Interviewer: What is the target?

Designer: A DUF4649 domain-containing protein from Lentilactobacillus, possibly just one domain of it. The binder is an antibody Fv. All structures and binding effects here are computed, not measured.

Interviewer: Here is the target: MLEITYKNGSSLSKISYNSVEDFIANQRLETPDLEDYYEITSVTIDGKELQLSDSTILGLYKQLTA

And the starting antibody: VH: QVQLKQSGPGLVQPSQSLSITCTVSGFSLTSYGIHWVRQSPGKGLEWLGVITGNGKIVYNTPFTSRLSINKDNSKSQVFFKMNSLQSNDTAIYYCARLNLGAGRFFRYWGQGTLVTVSA VL: DILLTQSPVILSVSPGERVSFSCRASQSSGVILHWYQQRTNGSPRLLIKYDKESADGIPSRFSGSGSGTDFTLSINSVESEDIADYYCQQFHNNRYTFGAGTKLELK

Predicted complex (target, then binder):
Amino acid sequence: MLEITYKNGSSLSKISYNSVEDFIANQRLETPDLEDYYEITSVTIDGKELQLSDSTILGLYKQLTA
Amino acid sequence: QVQLKQSGPGLVQPSQSLSITCTVSGFSLTSYGIHWVRQSPGKGLEWLGVITGNGKIVYNTPFTSRLSINKDNSKSQVFFKMNSLQSNDTAIYYCARLNLGAGRFFRYWGQGTLVTVSA
Amino acid sequence: DILLTQSPVILSVSPGERVSFSCRASQSSGVILHWYQQRTNGSPRLLIKYDKESADGIPSRFSGSGSGTDFTLSINSVESEDIADYYCQQFHNNRYTFGAGTKLELK
Repeated sequence: MLEITYKNGSSLSKISYNSVEDFIANQRLETPDLEDYYEITSVTIDGKELQLSDSTILGLYKQLTA
Repeated sequence: QVQLKQSGPGLVQPSQSLSITCTVSGFSLTSYGIHWVRQSPGKGLEWLGVITGNGKIVYNTPFTSRLSINKDNSKSQVFFKMNSLQSNDTAIYYCARLNLGAGRFFRYWGQGTLVTVSA
Repeated sequence: DILLTQSPVILSVSPGERVSFSCRASQSSGVILHWYQQRTNGSPRLLIKYDKESADGIPSRFSGSGSGTDFTLSINSVESEDIADYYCQQFHNNRYTFGAGTKLELK
């Protein structure tokens, strides 16, 4: 279970994926649910906080596909 | 290899309509959208709109009332139409596609269609 | 919409000189910048993506830097083939916007 708390400007939102692979597949769509520039405030995998070197959706995607 | 080839008229009279066809190869129109961008001396590059792989259409706000984008997936063709042209619509019109995978930048461009609206 | 302001309008340089192109965004949040080259009679060509990543096949003399509102494209030693117009571009809230461009010419 991948859980992402993010914002676009001042709007704070949450989204969940059943797996890391589901998130990666979504980000490869022409119109993904999450834009690259969205800021991540928190991300967990199975309840464990994941540390990001770049706290954006793009940063998460690059870290998970590296 | 990905290619975008454009057709359409070069000279248009005021208040007439512009039609351009973008014919694509090396990918499926069901997998990738086609964007339209024009380039004019006064305004440079302007994004006009997109028809997505699943057929959703988004127009840039100033063009919503006079722009129409359609496609035929089986013919690999995207049809761009703009009504009520005036002299400030003189520009090079491009079709373009985003990169493979994630990213909001235009990796592939058509050759451009010069459209001149007579004064 | 996020506005992109490019400066200067024209850069005139000699071969071998270093040059920098400026692109300033109207807000700092949500900006990821891409750079294009356009030679006379050519279509735009992607140079730099994601602020500073070179696109495939781009010579190493091109680099991108900056963040927030201030972004720079640099050529560390200009060659005659670099004569072109240069544009920055971003995407925010379903809108693509471009800067007005900077023309690079040789003295």

Where is the site?

Designer: It centers on the target's loop residues Glu30, Glu35, Asp36 and Tyr37, plus helical Leu58 and Lys62. Antibody residues carry HC or LC, for heavy or light chain, and are numbered sequentially along each. Unprefixed residues are the target's.

Interviewer: What does LC F91Y do?

Designer: It is expected to leave affinity about the same, so the start remains the running best. LC Phe91, in CDR-L3, rests against Glu35 and Tyr37. Tyrosine keeps those contacts and hydrogen-bonds to Glu35, perhaps only repaying the cost of taking its hydroxyl out of water.

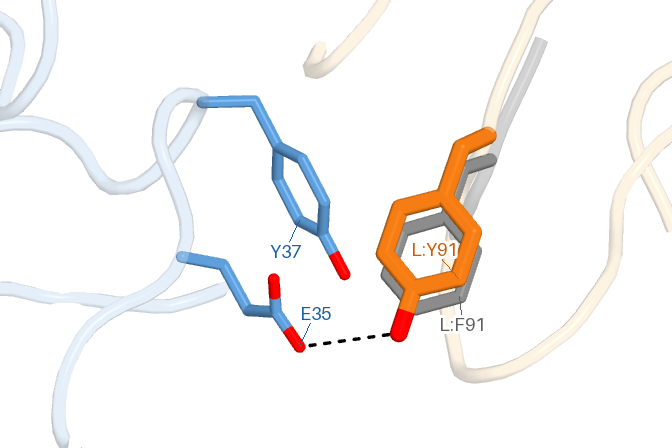
LC F91Y beside Glu35 and Tyr37, with the old side chain gray, the new one orange and target residues blue. Each close-up shows one of several predicted models, with close polar atoms joined by dashes; the discussion ignores those that don't recur across predictions.

Interviewer: And LC E53P?

Designer: That is expected to reduce affinity sharply. LC Glu53, in CDR-L2, forms a salt bridge with Lys62, whereas the variant has no reliable placement. Proline removes the charge and constrains the backbone, and either could matter.

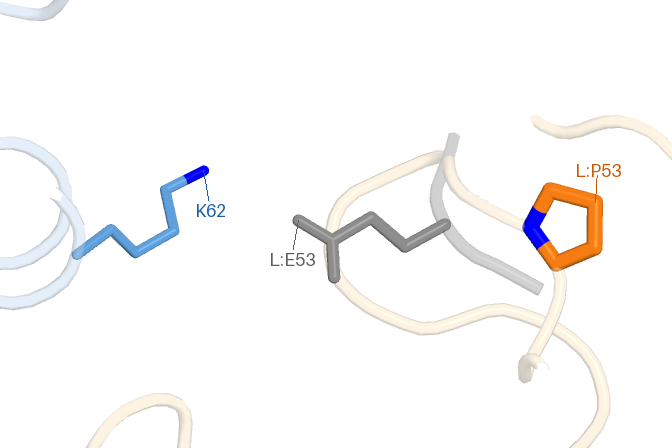
LC E53P near Lys62.

Interviewer: What about HC Y32F with LC I32H?

Designer: A large drop in affinity is expected, with no dependable binding geometry. HC Tyr32 only grazes Glu30, while LC Ile32, in CDR-L1, sits against Asp36 and Tyr37. A polar ring may fit there poorly, but the replacements cannot be separated.

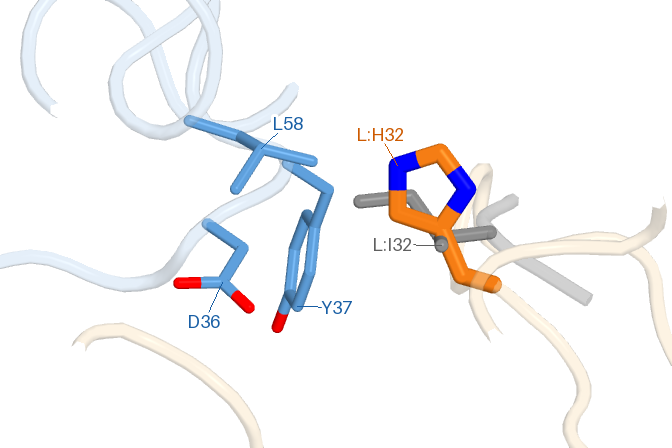
LC I32H with Asp36, Tyr37 and Leu58.

Interviewer: HC S31K with HC L100S?

Designer: This pair is expected to enhance affinity and becomes the running best. HC residue 31, in CDR-H1, brushes Glu30 before and after, and HC residue 100, in CDR-H3, never holds a steady contact. The contacts don't explain the gain.

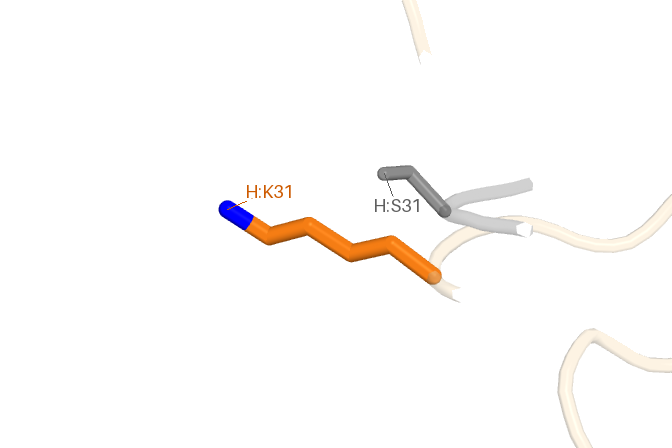
HC S31K, with no target residue close enough to draw.

Interviewer: Suppose we add HC I51Y, S100Y and R104T.

Designer: Expected affinity falls steeply, and no convincing complex emerges. HC Ile51 and HC Ser100 have no lasting target contacts, but HC Arg104, in CDR-H3, pairs with Glu35 and hydrogen-bonds to Glu30's backbone. Threonine lacks its reach and charge, though the added tyrosines could also disturb the loops.

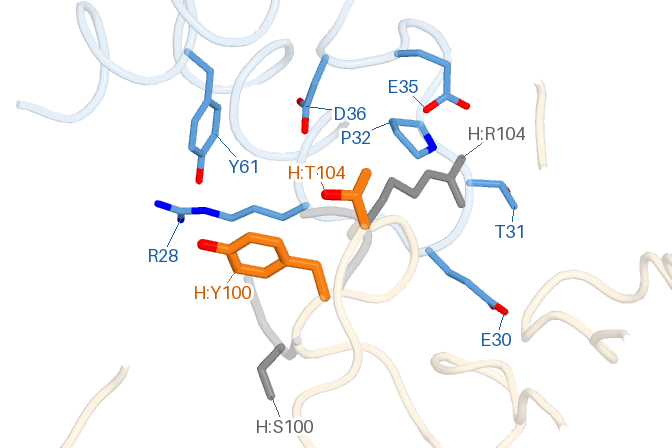
HC R104T and S100Y laid onto the earlier pose, near Arg28, Glu30, Glu35 and Asp36.

Interviewer: What does HC V58I bring?

Designer: No real change in affinity is expected. Neither side chain at this CDR-H2 position steadily reaches the target, and HC Val58 stays.

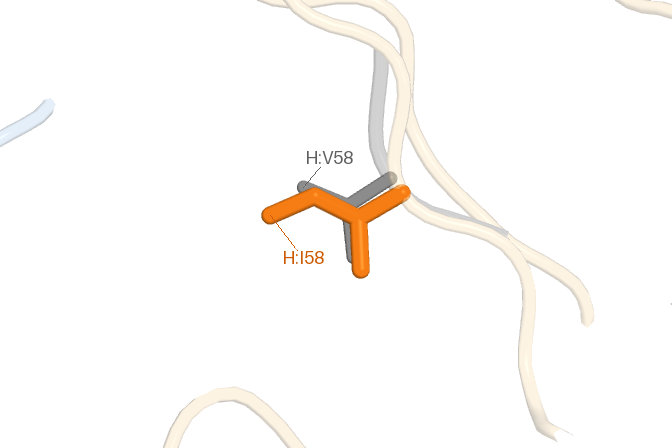
HC V58I, with no target residue within drawing range.

Interviewer: And reverting with HC K31S?

Designer: Predicted affinity holds level. Both residues merely skim Glu30. HC Lys31 stays, but this suggests the earlier gain owes more to HC L100S, perhaps through the loop's shape.

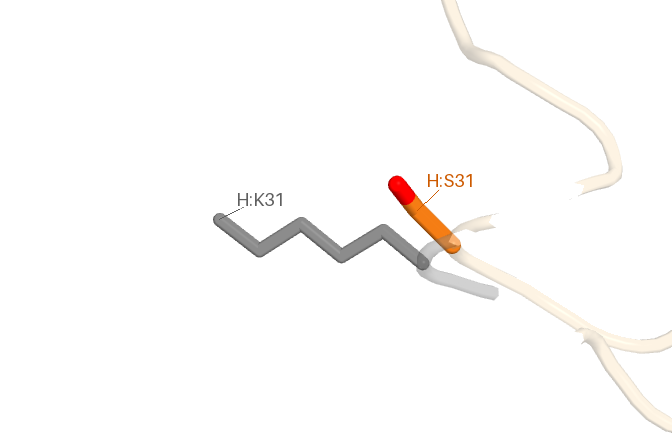
HC K31S, with no target residue near enough to show.

Interviewer: How about HC G101V, HC R104S and LC I32L?

Designer: Together they are expected to reduce affinity greatly, leaving no trustworthy pose. HC Gly101 lightly touches Arg28, HC Arg104 holds Glu30 and Glu35, and LC Ile32 lies against Asp36, Tyr37 and Leu58. Losing arginine's charge is a plausible cause, but so are a stiffer loop and differently branched packing.

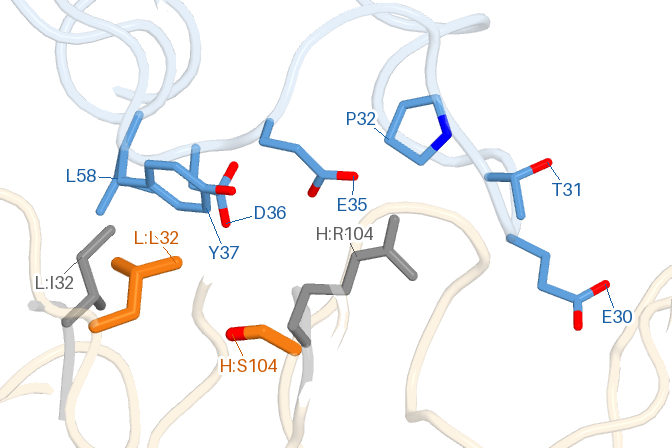
LC I32L and HC R104S laid onto the earlier pose, near Glu30, Glu35, Asp36, Tyr37 and Leu58.

Interviewer: LC I32V with LC Y50W?

Designer: The pair is expected to reduce affinity. LC Val32 keeps isoleucine's partners, and LC Trp50, in CDR-L2, still covers Leu58 and Lys62. Elsewhere, CDR-H3 gains contacts with Gln27 and Tyr61, but HC Arg104 loses its Glu35 salt bridge and HC Gly53 its backbone bond to Glu30. The altered sizes may nudge the antibody off its fit.

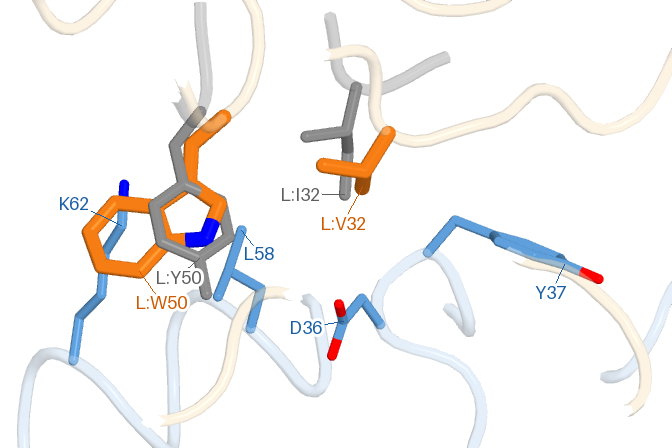
LC I32V and Y50W with Asp36, Tyr37, Leu58 and Lys62.

Interviewer: What happens with LC N94K?

Designer: It is expected to enhance affinity, and joins the running best. Neither residue at this CDR-L3 position has a stable target contact. Positive charge may complement the acidic site from a distance, but that is conjecture.

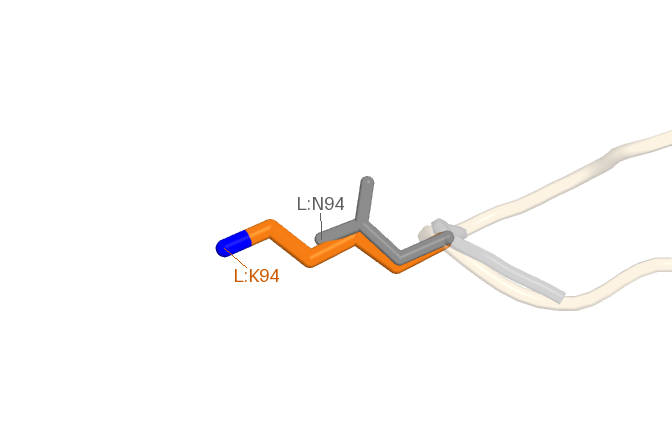
LC N94K, with no target residue close enough to draw.

Interviewer: And HC G103H?

Designer: A severe loss of affinity is expected. HC Gly103, in CDR-H3, just touches Asp36, and with histidine the complex cannot be placed with confidence. The loop probably needs glycine's small size or backbone freedom.

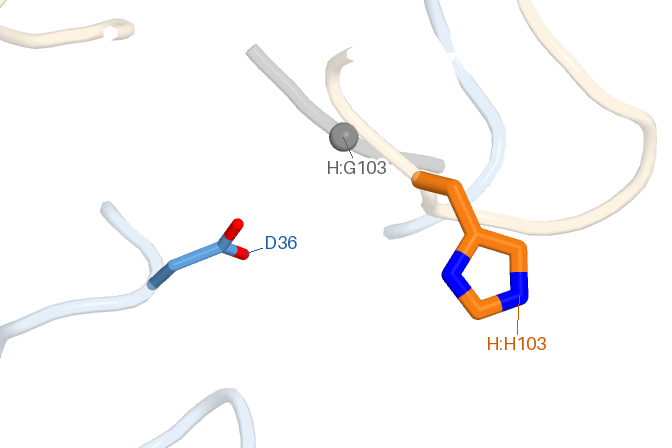
HC G103H beside Asp36.

Interviewer: Take HC R104K, LC G30L and LC Y50F.

Designer: That combination is expected to reduce affinity substantially. The antibody shifts, and HC Lys104 trades arginine's contacts for Pro32 and the backbone of Gln27, Arg28 and Leu29. LC residue 30 still grazes Tyr37, and LC Phe50 keeps Leu58 and Lys62, but LC Phe91 loses Glu35 and Tyr37. Greasy HC Val50 and HC Leu98 now meet Glu30, possibly burying its charge unpaired. No single replacement can be blamed.

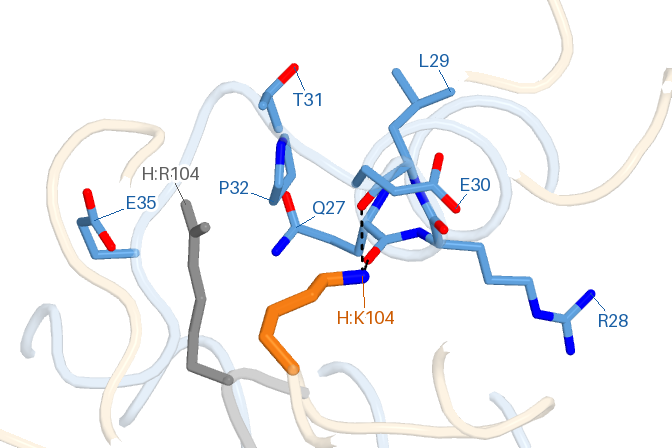
HC R104K with Gln27, Arg28, Leu29, Glu30, Pro32 and Glu35.

Interviewer: What about HC G103Y with LC Y50F?

Designer: Affinity is expected to fall far below the running best. In a shifted pose, HC Tyr103 lies against Leu58, Tyr61 and Lys62, while LC Phe50 loses its hold on that helix. HC Arg104 also loses Glu35. The new ring seems to displace an existing contact, consistent with HC position 103 needing to stay small, though the missing LC hydroxyl may contribute.

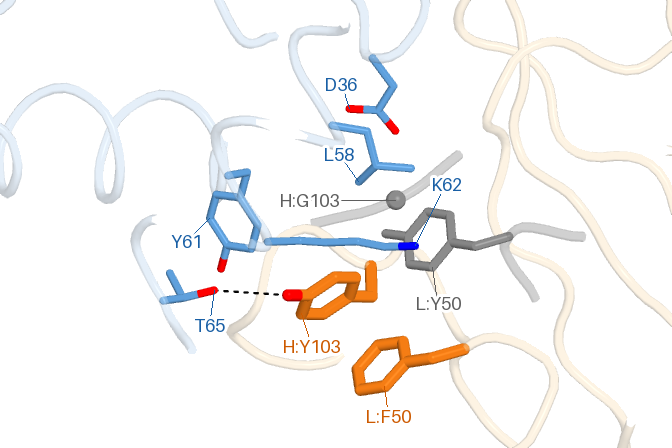
HC G103Y and LC Y50F with Asp36, Leu58, Tyr61 and Lys62.

Interviewer: And HC L98R, HC N99E and LC F91Y?

Designer: This variant is expected to enhance affinity, and all three carry forward. HC Leu98, in CDR-H3, has no steady contact, whereas HC Arg98 forms a salt bridge with Glu30 and hydrogen-bonds to Arg28's backbone. HC residue 99 still makes no lasting contact, and LC Tyr91 only brushes Glu30 and Glu35.

The pose moves, bringing HC His35 and HC Val50 onto Glu30. It gives up the bond from HC Gly53 to Glu30, the bridge from HC Arg104 to Glu35, and LC Ile32's contact with Tyr37. Pairing Glu30's charge is a plausible explanation, especially as LC F91Y alone is neutral, but no variant isolates the arginine.

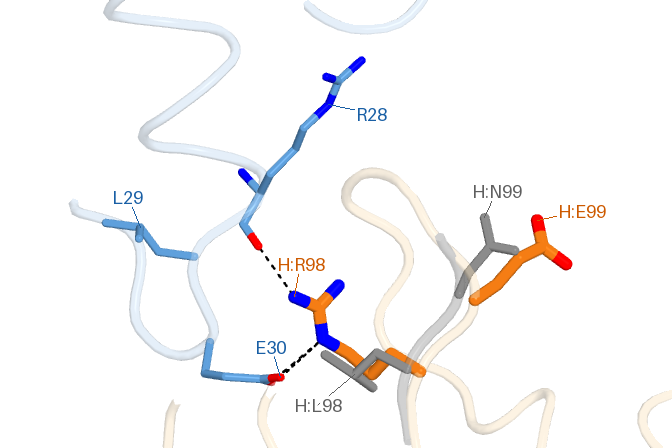
HC L98R and N99E near Arg28, Leu29 and Glu30, with the old binder laid onto the new pose.

Interviewer: What does HC I34V do?

Designer: Expected affinity is essentially unchanged, so HC Ile34 stays. Neither side chain at this CDR-H1 position engages the target, although HC Lys56 loses a hydrogen bond to Thr31.

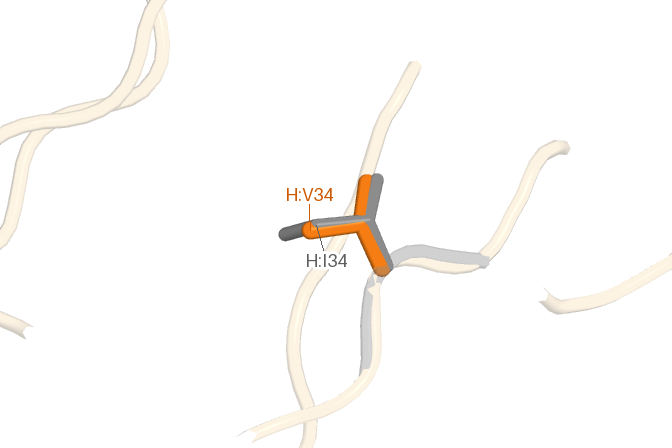
HC I34V, with no target residue near enough to show.

Interviewer: And HC V58I in this background?

Designer: It is expected to make little difference to affinity and is not kept. Isoleucine packs against Thr31, which valine hardly reaches, but HC Lys56 loses its bond to Thr31. The effects may cancel.

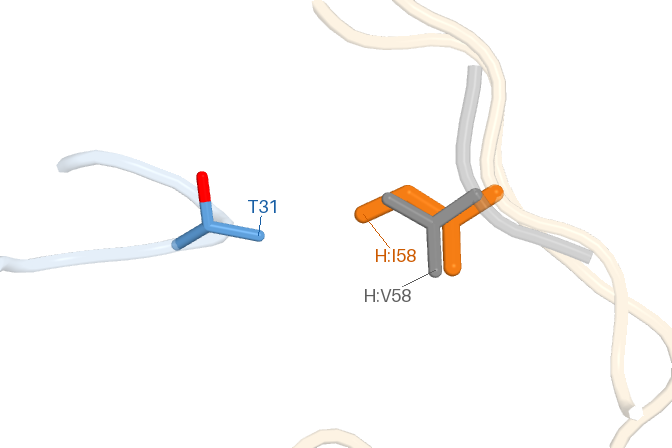
HC V58I beside Thr31.

Interviewer: Which design is best overall?

Designer: The one carrying HC S31K, L98R, N99E and L100S with LC F91Y and N94K. Its modelled interface is confident, and its expected affinity is far above the start's.

Its sequence is: VH: QVQLKQSGPGLVQPSQSLSITCTVSGFSLTKYGIHWVRQSPGKGLEWLGVITGNGKIVYNTPFTSRLSINKDNSKSQVFFKMNSLQSNDTAIYYCARRESGAGRFFRYWGQGTLVTVSA VL: DILLTQSPVILSVSPGERVSFSCRASQSSGVILHWYQQRTNGSPRLLIKYDKESADGIPSRFSGSGSGTDFTLSINSVESEDIADYYCQQYHNKRYTFGAGTKLELK

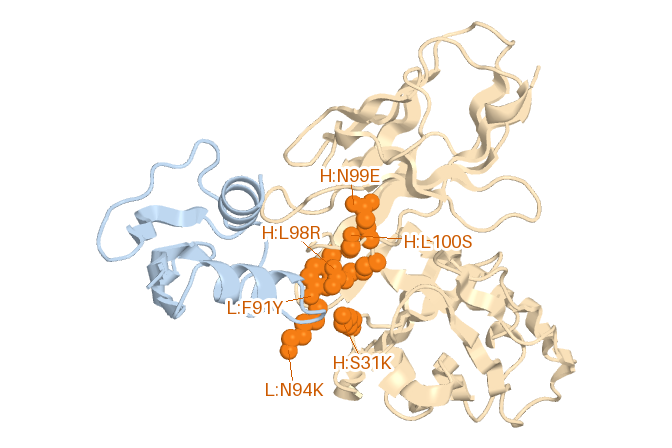
The whole final complex, with the target pale blue, the binder pale orange and changed side chains as orange spheres.

Interviewer: So what does this target want?

Designer: The predictions favor enclosing Glu30 with polar partners: positive HC Arg98, HC His35 and the backbone of HC Gly33, with HC Val50 and HC Thr52 packed alongside. They favor long, hydrogen-bonding HC Arg104 against the backbone of Gln27, Leu29 and Glu30, and small HC Ala102 against Gln27, Arg28 and Tyr61. Aromatic LC Tyr50 covers Leu58 and Lys62, acidic LC Glu53 pairs with Lys62, and LC His92 holds Tyr37.

They disfavor proline at LC 53 and bulky rings at HC 103. Variants replacing HC Arg104, LC Ile32 or LC Tyr50 also fare worse, though always with other replacements present. An added hydrogen bond or packing contact alone does not guarantee better predicted affinity.